A binder for this site on acyl-coenzyme A thioesterase 13, from Rosoideae, has to satisfy two kinds of chemistry at once. Hydrophobic side chains lie beside glutamates and lysines on a set of strands bordered by loops. Covering the former sheds water favorably, but burying the latter is costly unless they receive polar partners.

The target sequence was: MEDKKLQKSKKWLDDLSKGAEGIHELEALTVAGLQVIHAHKGFFLCHFIVPSHLSDQDGNWHVGAIATIVDDVGAATVYSAVGDVKSVDFTISYYSRVKIKEEVELEAEIVGDMGKLICVVVKVTRKENGQLVALGKQWMAPFSIKTHQSPVTSRL

The starting binder, a nanobody, was: DVQLVESGGGLVQAGGSLRLSCAASGFTISKARVYWGRQAPGKGREWVSGIYPKFDSPYYASSVKGRFTISRDNAKNTLYLQMNNLKPEDTALYYCATYISDSILDINTRYYWGQGTQVTVSS

This is the structural model for those sequences.
């Protein structure tokens, strides 16, 4: 049975991907076009075609844009299980470059729960050949929010 | 050694059906992410359908949803693609692929694909 937290996480990512009203413009530009393929409590699988406006000077997907989308998908994944959270620690390792217009898969899964700390991993691979692009690891802590509109309120 | 061998392609009239098979060896198909892809002449590769082992719901590209059905026979270690109501734009080399990883933490991800089987849909 899917609960409200999962539905809210899915809606938030969908709204970001479409540039819906009330979305921070930088984040919407970074995430525009993200497709949520599977969404379950503590697990998200997404596809993303790298748009041209996220290019670095060499025609590759800008490493800052990768970090942003990894953070967003990771946060949504944790929110789907435990609700409002904030980032405590974020590490990203880059393994290979991705050109604009190429497609990637982002797989996010909660891998650890230490009560007050939740660990999520986001693995980014190239759809064409399965090559590892990036691996993000994020520790997040629950916190109380009363009037908050988004499933996540903090960014790196 | 991981091997993927496609079969079942051929020439078919528009509106017809074909069933593709992908015989897998060197890994257990029920534990792996498996896909069908296609490449039409002069075009890039397109993912058509896939099975993610953690979920019952397969993925379908919008261009084939409702017409194609992916399935597998775990006892025969074989992946299938049932293609119904075929259209000339479905003409392509069809291949199966797998993405092998032990867990999300496994950075030694391996991707394999077969040689493909040709499907030609005449109008």
């Amino acid at each position: 049975m899917e609960d409200k937290k999962l539905q809210k996480s899915k809606k938030w990512l969908d709204d970001l991907s479409k540039g819906a009203e009330g979305i921070h413009e930088l984040e919407a530009l970074t995430v525009a076009g993200l497709q949520v393929i599977h969404a379950h409590k503590g697990f998200f699988l997404c596809h993303f075609i790298v748009p041209s406006h996220l290019s670095d000077q060499d025609g590759n997907w800008h490493v800052g844009a990768i970090a942003t989308i990894v953070d967003d998908v990771g946060a949504a994944t944790v929110y789907s299980a435990v609700g409002d959270v904030k980032s405590v620690d974020f590490t990203i390792s880059y393994y290979s470059r991705v050109k604009i217009k190429e497609e990637v898969e982002l797989e996010a899964e909660i891998v650890g729960d230490m009560g007050k700390l939740i660990c999520v991993v986001v693995k980014v691979t190239r759809k064409e050949n399965g090559q590892l692009v990036a691996l993000g690891k994020q520790w997040m802590a629950p916190f109380s929010i009363k009037t908050h509109q988004s499933p996540v309120t903090s960014r790196l | 050694d991981v091997q993927l061998v496609e079969s079942g392609g051929g020439l078919v009239q528009a509106g017809g059906s074909l069933r593709l098979s992908c015989a897998a060896s060197g890994f257990t198909i029920s534990k792996a992410r498996v896909y069908w892809g296609r490449q039409a002449p002069g075009k890039g590769r397109e993912w058509v359908s896939g099975i993610y082992p953690k979920f019952d719901s397969p993925y379908y590209a919008s261009s084939v949803k409702g017409r194609f059905t992916i399935s597998r026979d775990n006892a025969k270690n074989t992946l299938y693609l049932q293609m119904n109501n075929l259209k000339p734009e479905d003409t392509a080399l069809y291949y199966c692929a797998t993405y092998i990883s032990d867990s999300i933490l496994d950075i030694n991800t391996r991707y394999y694909w077969g040689q493909g089987t040709q499907v030609t849909v005449s109008s």

All structures and binding effects described here were predicted by computation, and none was measured. Residues are numbered sequentially along each chain, not by an antibody scheme.

At the start, the binder's CDR2 covered target I37, H40 and F43, while its R33 and K54 paired with target E105, E107 and E109. CDR3 gathered backbone hydrogen bonds around target K123. Each design was made from the reference, meaning the best binder so far, and compared with it.

## Design 1: Two CDR2 rings

Y52->S and F55->V, applied to the starting binder, yielded looser predicted binding. Y52 had hydrogen-bonded to target E107, both rings had rested on target F43, and F55 had also reached target H40. Smaller side chains plausibly left this patch poorly covered, but the mutant could not be placed reliably enough to tell.

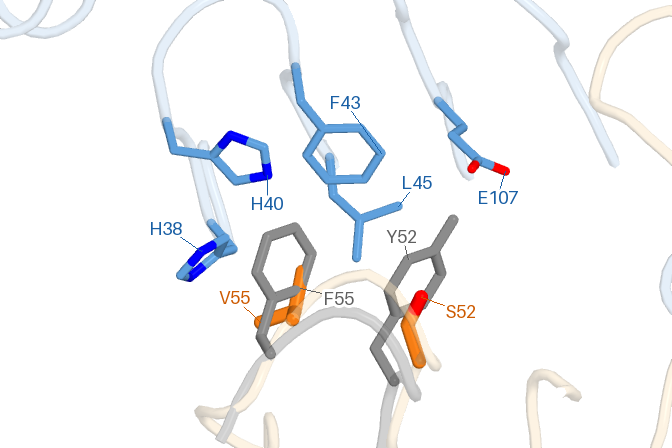
Y52->S and F55->V are shown near target H38, H40, F43, L45 and E107, with old side chains gray, new ones orange and target residues blue. The close-ups each come from a single predicted structure, whose polar contacts are dashed; the text follows the consensus of the predictions, so the two can differ.

## Design 2: Positions 52, 55 and 56

Y52->S, F55->V and D56->P, compared with the reference, produced far tighter predicted binding, and this design became the reference. S52 had no lasting contact, but V55 lay against target H38 and F43, and P56 met H38, where D56 had held nothing. The binder shifted, giving its K54 contact with target F43 and a salt bridge to target E107, and bringing its Y59 onto target L45.

Only the proline separated this design from the first, so it made the difference in that background. Proline restricts the backbone and may have shaped CDR2 to suit the smaller side chains. Removing a negative charge near an acidic surface may also have helped.

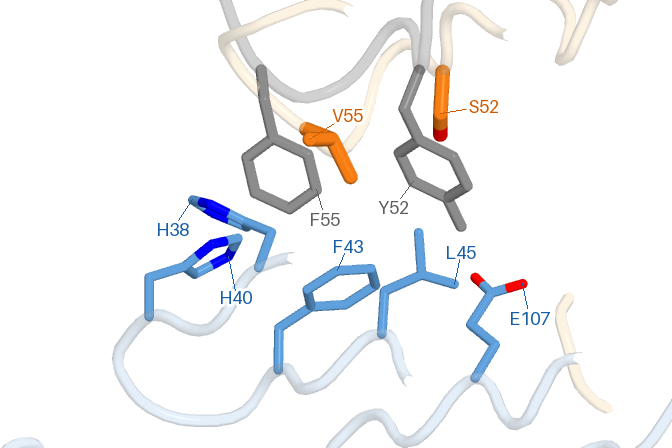
Y52->S and F55->V are shown with target H38, H40, F43, L45 and E107.

## Design 3: Positions 55, 56 and 111

With V55->F, P56->D and Y111->F, predicted binding went down sharply. The CDR2 reversions replaced two residues touching target H38, while the CDR3 mutation took the hydroxyl from a ring beside target N129 and G130. No dependable complex emerged. Losing the proline was a likely contributor, though it was not isolated here.

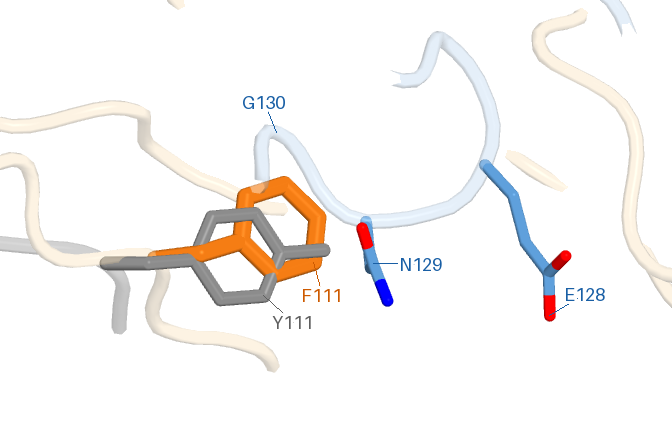
Y111->F is shown beside target E128, N129 and G130.

## Design 4: Charges in CDR2 and CDR3

S57->D, D106->E and Y111->R yielded a binder predicted to be looser. Position 57, previously unengaged, gained a backbone hydrogen bond to target H38, and E106 kept the backbone bond to target K123. Where Y111 had leaned on a target loop, R111 formed a salt bridge to target E105 and hydrogen bonds with target T125, K127 and N129.

However, binder W47 left target K127 and binder P56 left target H38. New polar bonds must repay the cost of displacing water, so they need not bring a net gain.

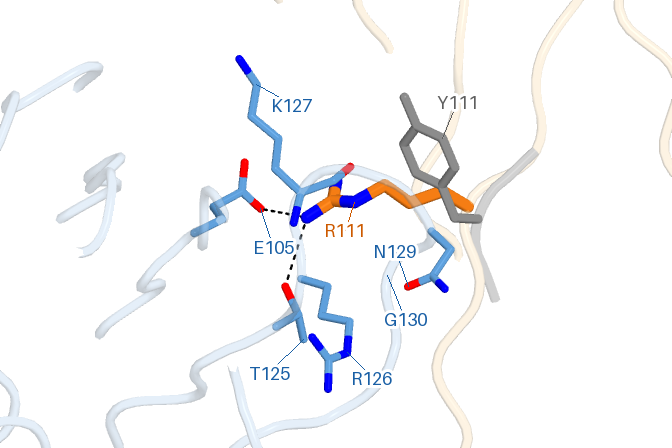
Y111->R is shown with target E105, T125, K127 and N129, the old binder overlaid on the new pose.

## Design 5: Positions 54, 99 and 105

K54->A, Y99->R and L105->F produced much looser predicted binding than the reference, with no trustworthy placement. Alanine could not replace the salt bridges from K54 to target E107 and E109. In CDR3, Y99 had hydrogen-bonded to target E105, and L105 had touched target V121 and K137. Lost charge pairing or added bulk could each have been responsible.

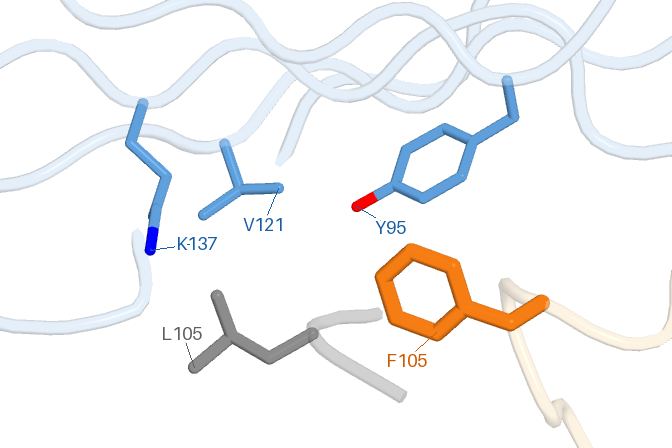
L105->F is shown near target Y95, V121 and K137, the mutant overlaid on the reference pose.

## Design 6: Positions 57 and 111

Predicted binding went down with S57->D and Y111->R. In a shifted pose, D57 only grazed target H38. R111 bonded to the backbone of target K127 but formed no salt bridge, and binder L105 lost target K137. Neither new charge found an opposite one, which may explain the decline.

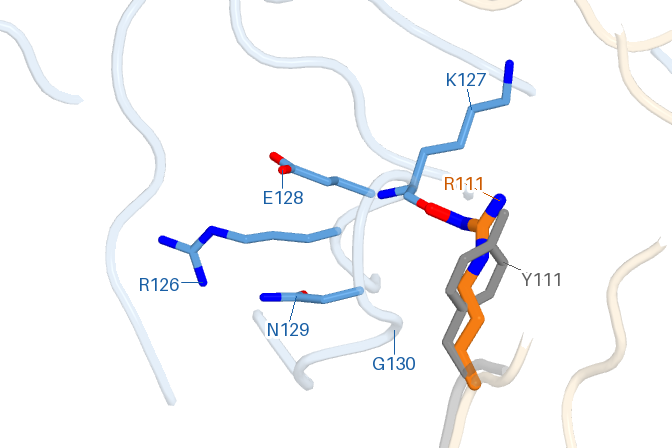
Y111->R is shown along target R126 to G130, the old binder overlaid on the new pose.

## Design 7: Positions 106 and 111

D106->E and Y111->R, applied to the reference, yielded looser modelled binding. E106 retained the backbone bond to target K123, and R111 engaged target E105, T125, K127 and N129. As in design 4, binder W47 lost target K127 and binder P56 lost target H38. D57 was therefore not required for a decline, and the arginine's many bonds were not enough in this background.

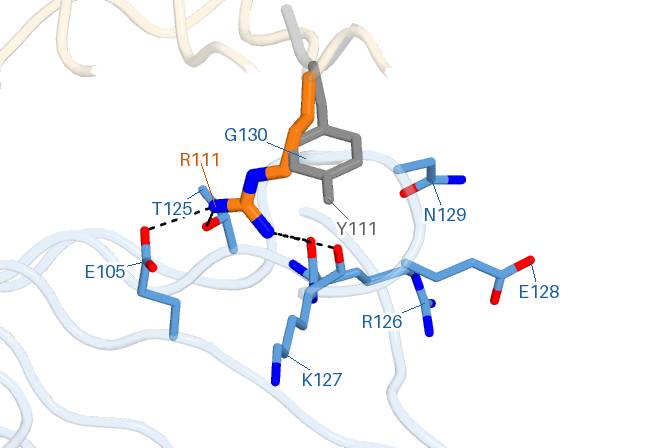
Y111->R is shown with target E105 and T125 to G130, the old binder overlaid on the new pose.

## Design 8: Positions 32 and 99

A32->Y in CDR1 and Y99->L in CDR3 produced tighter predicted binding, and both were carried into the new reference. Neither new side chain held a steady contact, and leucine gave up the tyrosine's hold on target E105 and G130.

The effect seemed indirect. The binder shifted so that its Y35 and S52 met target H38 and its R33 met target L45, although its K54 lost the bridge to target E107. The contacts did not reveal which mutation mattered.

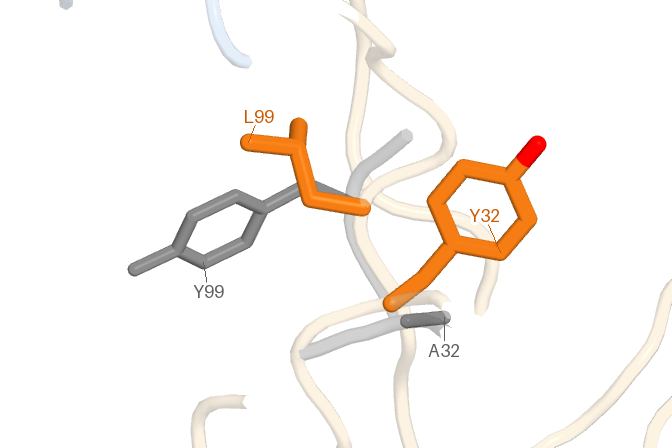
A32->Y and Y99->L are shown with the old binder overlaid on the new pose and no target residue near enough to draw.

## Design 9: Positions 52 and 106

With S52->Y and D106->W, predicted binding fell steeply. S52 had sat against target H38, and the backbone of D106 had bonded to target K123. Large rings may have crowded either spot, but the mutant's position was too uncertain to show this.

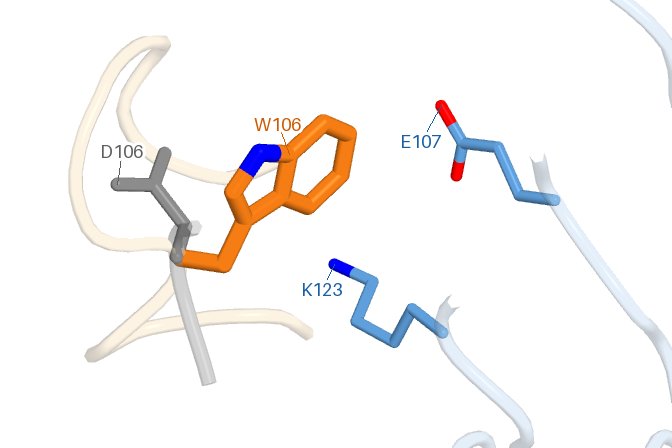
D106->W is shown near target E107 and K123, the mutant overlaid on the reference pose.

## Design 10: Positions 52 and 56

S52->L and P56->R yielded a binder predicted to be far looser. Leucine extended the serine's contact with target H38 to F43 and L45, but arginine found no steady partner where proline had touched target H40. Binder Y35 also lost target H38, and binder R33 lost target L45. Extra bulk or a freer backbone may have unsettled the fit around CDR2.

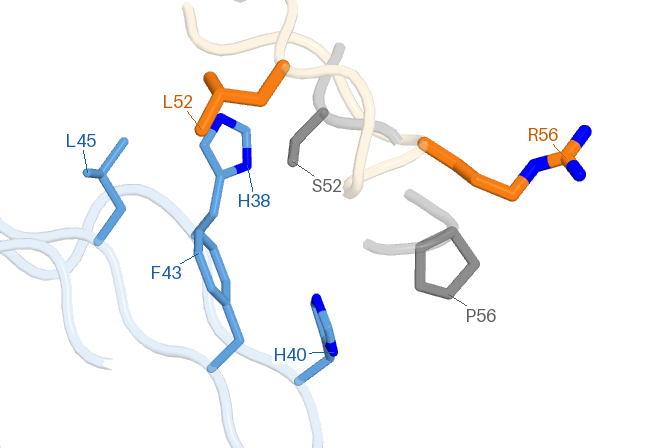
S52->L and P56->R are shown with target H38, H40, F43 and L45.

## Design 11: Three CDR3 positions

D106->E, I107->V and Y111->R produced tighter predicted binding, and this design became the reference. E106 kept the backbone bond to target K123, and V107 touched target Y95 as well as the L132 that isoleucine had covered. R111 replaced the tyrosine's hydrogen bond to target E105 with a salt bridge, and bonded to target T125 and the backbones of R126, K127 and N129. Arginine's several hydrogen-bond donors suit an acid lying beside exposed backbone.

Two of these mutations had lowered predicted binding in design 7. The difference could have come from V107, from the intervening Y32 and L99, or from their combination.

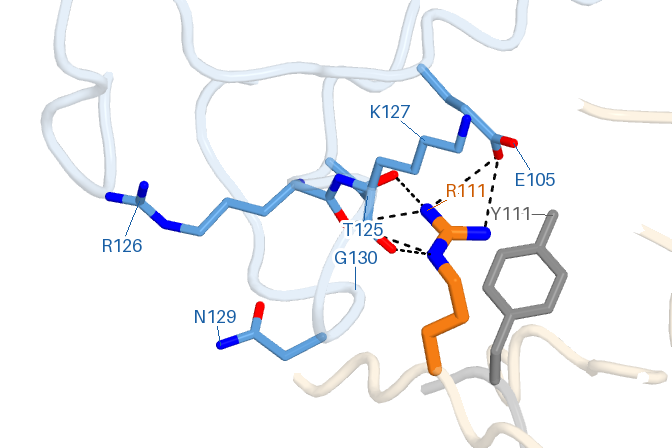
Y111->R is shown with target E105, T125, R126, K127, N129 and G130.

## Design 12: Positions 55 and 106

Predicted binding dropped sharply with V55->Y and E106->D. Tyrosine kept the valine's contacts with target H38 and F43 but missed H40, and binder W47 and Y59 lost target I37 and L45, respectively. D106 preserved the backbone bond to target K123. Disturbed hydrophobic packing was a plausible cause, despite new salt bridges elsewhere, though the shorter acid could not be excluded.

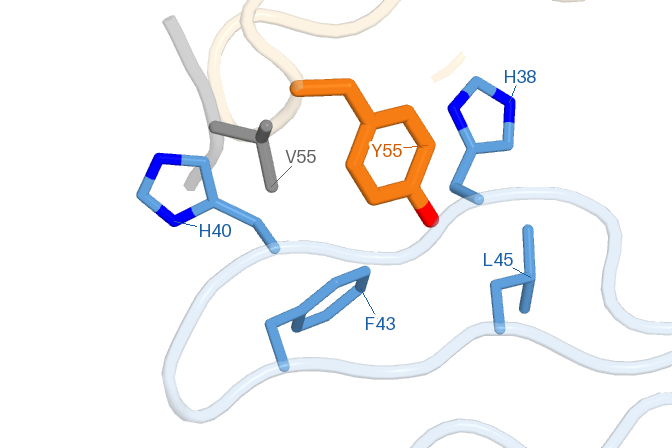
V55->Y is shown with target H38, H40, F43 and L45.

## Design 13: Positions 54, 104 and 106

K54->I, I104->H and E106->Y yielded much looser predicted binding and no reliable complex. K54 had again been bridging target E107 and E109, I104 had nestled against target E107, V121 and K123, and both CDR3 residues had made backbone bonds to K123. Removing a paired charge while making a packed position more polar probably hurt both loops.

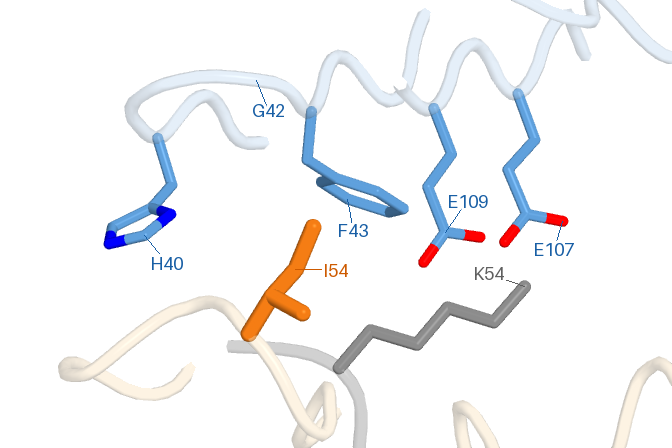
K54->I is shown with target H40, F43, E107 and E109.

## Design 14: Positions 59 and 103

Y59->S and S103->E produced far looser predicted binding than the reference. Y59 had spanned target I37, H38 and L45, a surface too broad for serine. S103 had made a backbone bond to target K123, and glutamate there may have been repelled by nearby target acids. With no credible pose, both explanations remained tentative.

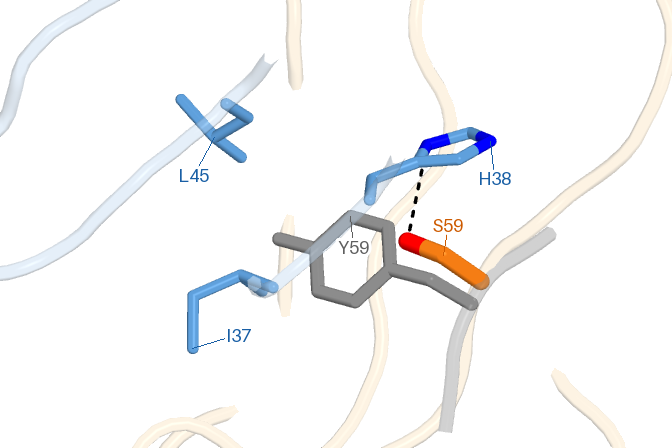
Y59->S is shown with target I37, H38 and L45.

## Design 15: Three reversions

With V55->F, L99->Y and V107->I, predicted binding went down. F55 kept target H38 and F43 but lost H40, as tyrosine had, and I107 kept target L132 but lost Y95. Y99 reached target T125, whereas leucine had only brushed G130. The smaller residues apparently fitted better as a set.

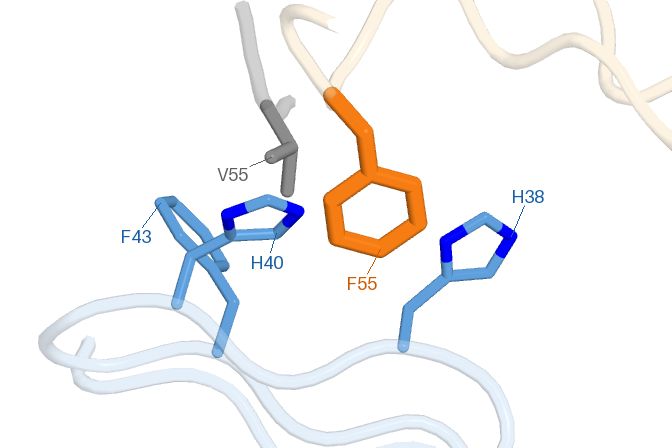
V55->F is shown with target H38, H40 and F43.

## Design 16: One position in each CDR

R33->V, Y59->L and R111->T yielded a binder predicted to be far looser, whose placement was unresolved. Both arginines had formed salt bridges to target E105, which neither replacement could do. Leucine also offered less surface than tyrosine to target I37, H38 and L45. Any of these losses could have contributed.

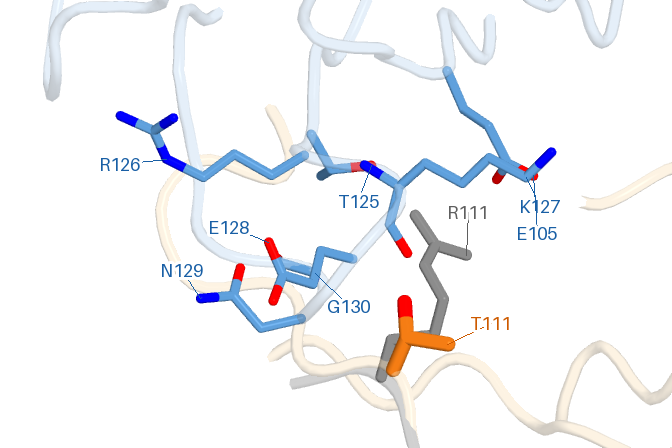
R111->T is shown near target E105 and T125 to G130, the mutant overlaid on the reference pose.

## What the predictions favored

Design 11 was the best overall, with far tighter predicted binding than the start. It carried A32->Y, Y52->S, F55->V, D56->P, Y99->L, D106->E, I107->V and Y111->R.

Its sequence was: DVQLVESGGGLVQAGGSLRLSCAASGFTISKYRVYWGRQAPGKGREWVSGISPKVPSPYYASSVKGRFTISRDNAKNTLYLQMNNLKPEDTALYYCATLISDSILEVNTRRYWGQGTQVTVSS

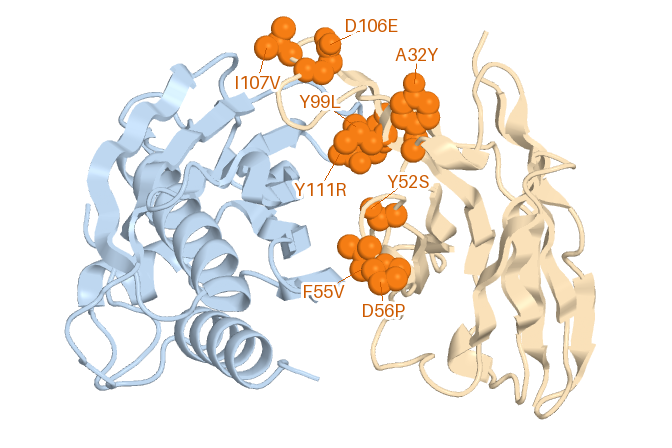
The whole final complex is shown with the target pale blue, the binder pale orange and side chains that differ from the start as orange spheres.

The predictions favored positive side chains facing the target's glutamates: binder K54 at E107 and E109, and binder R33 and R111 at E105. R111 belonged to an improvement only alongside Y32, L99, E106 and V107. Over the target patch of I37, H38, H40, F43 and L45, they favored a compact CDR2 with S52, V55 and P56, flanked by the broad ring of Y59. In CDR3 they favored aliphatic I104, L105 and V107 against target V121, Y95 and L132, with binder positions 103, 104 and 106 offering backbone bonds to target K123.

They disfavored combinations that removed the paired positive charges, the proline or the ring at binder position 59, or that put bulky residues at binder positions 52, 55 or 106. Because mutations came in groups, most of these preferences were inferences, and additional contacts alone were a poor guide to tighter predicted binding.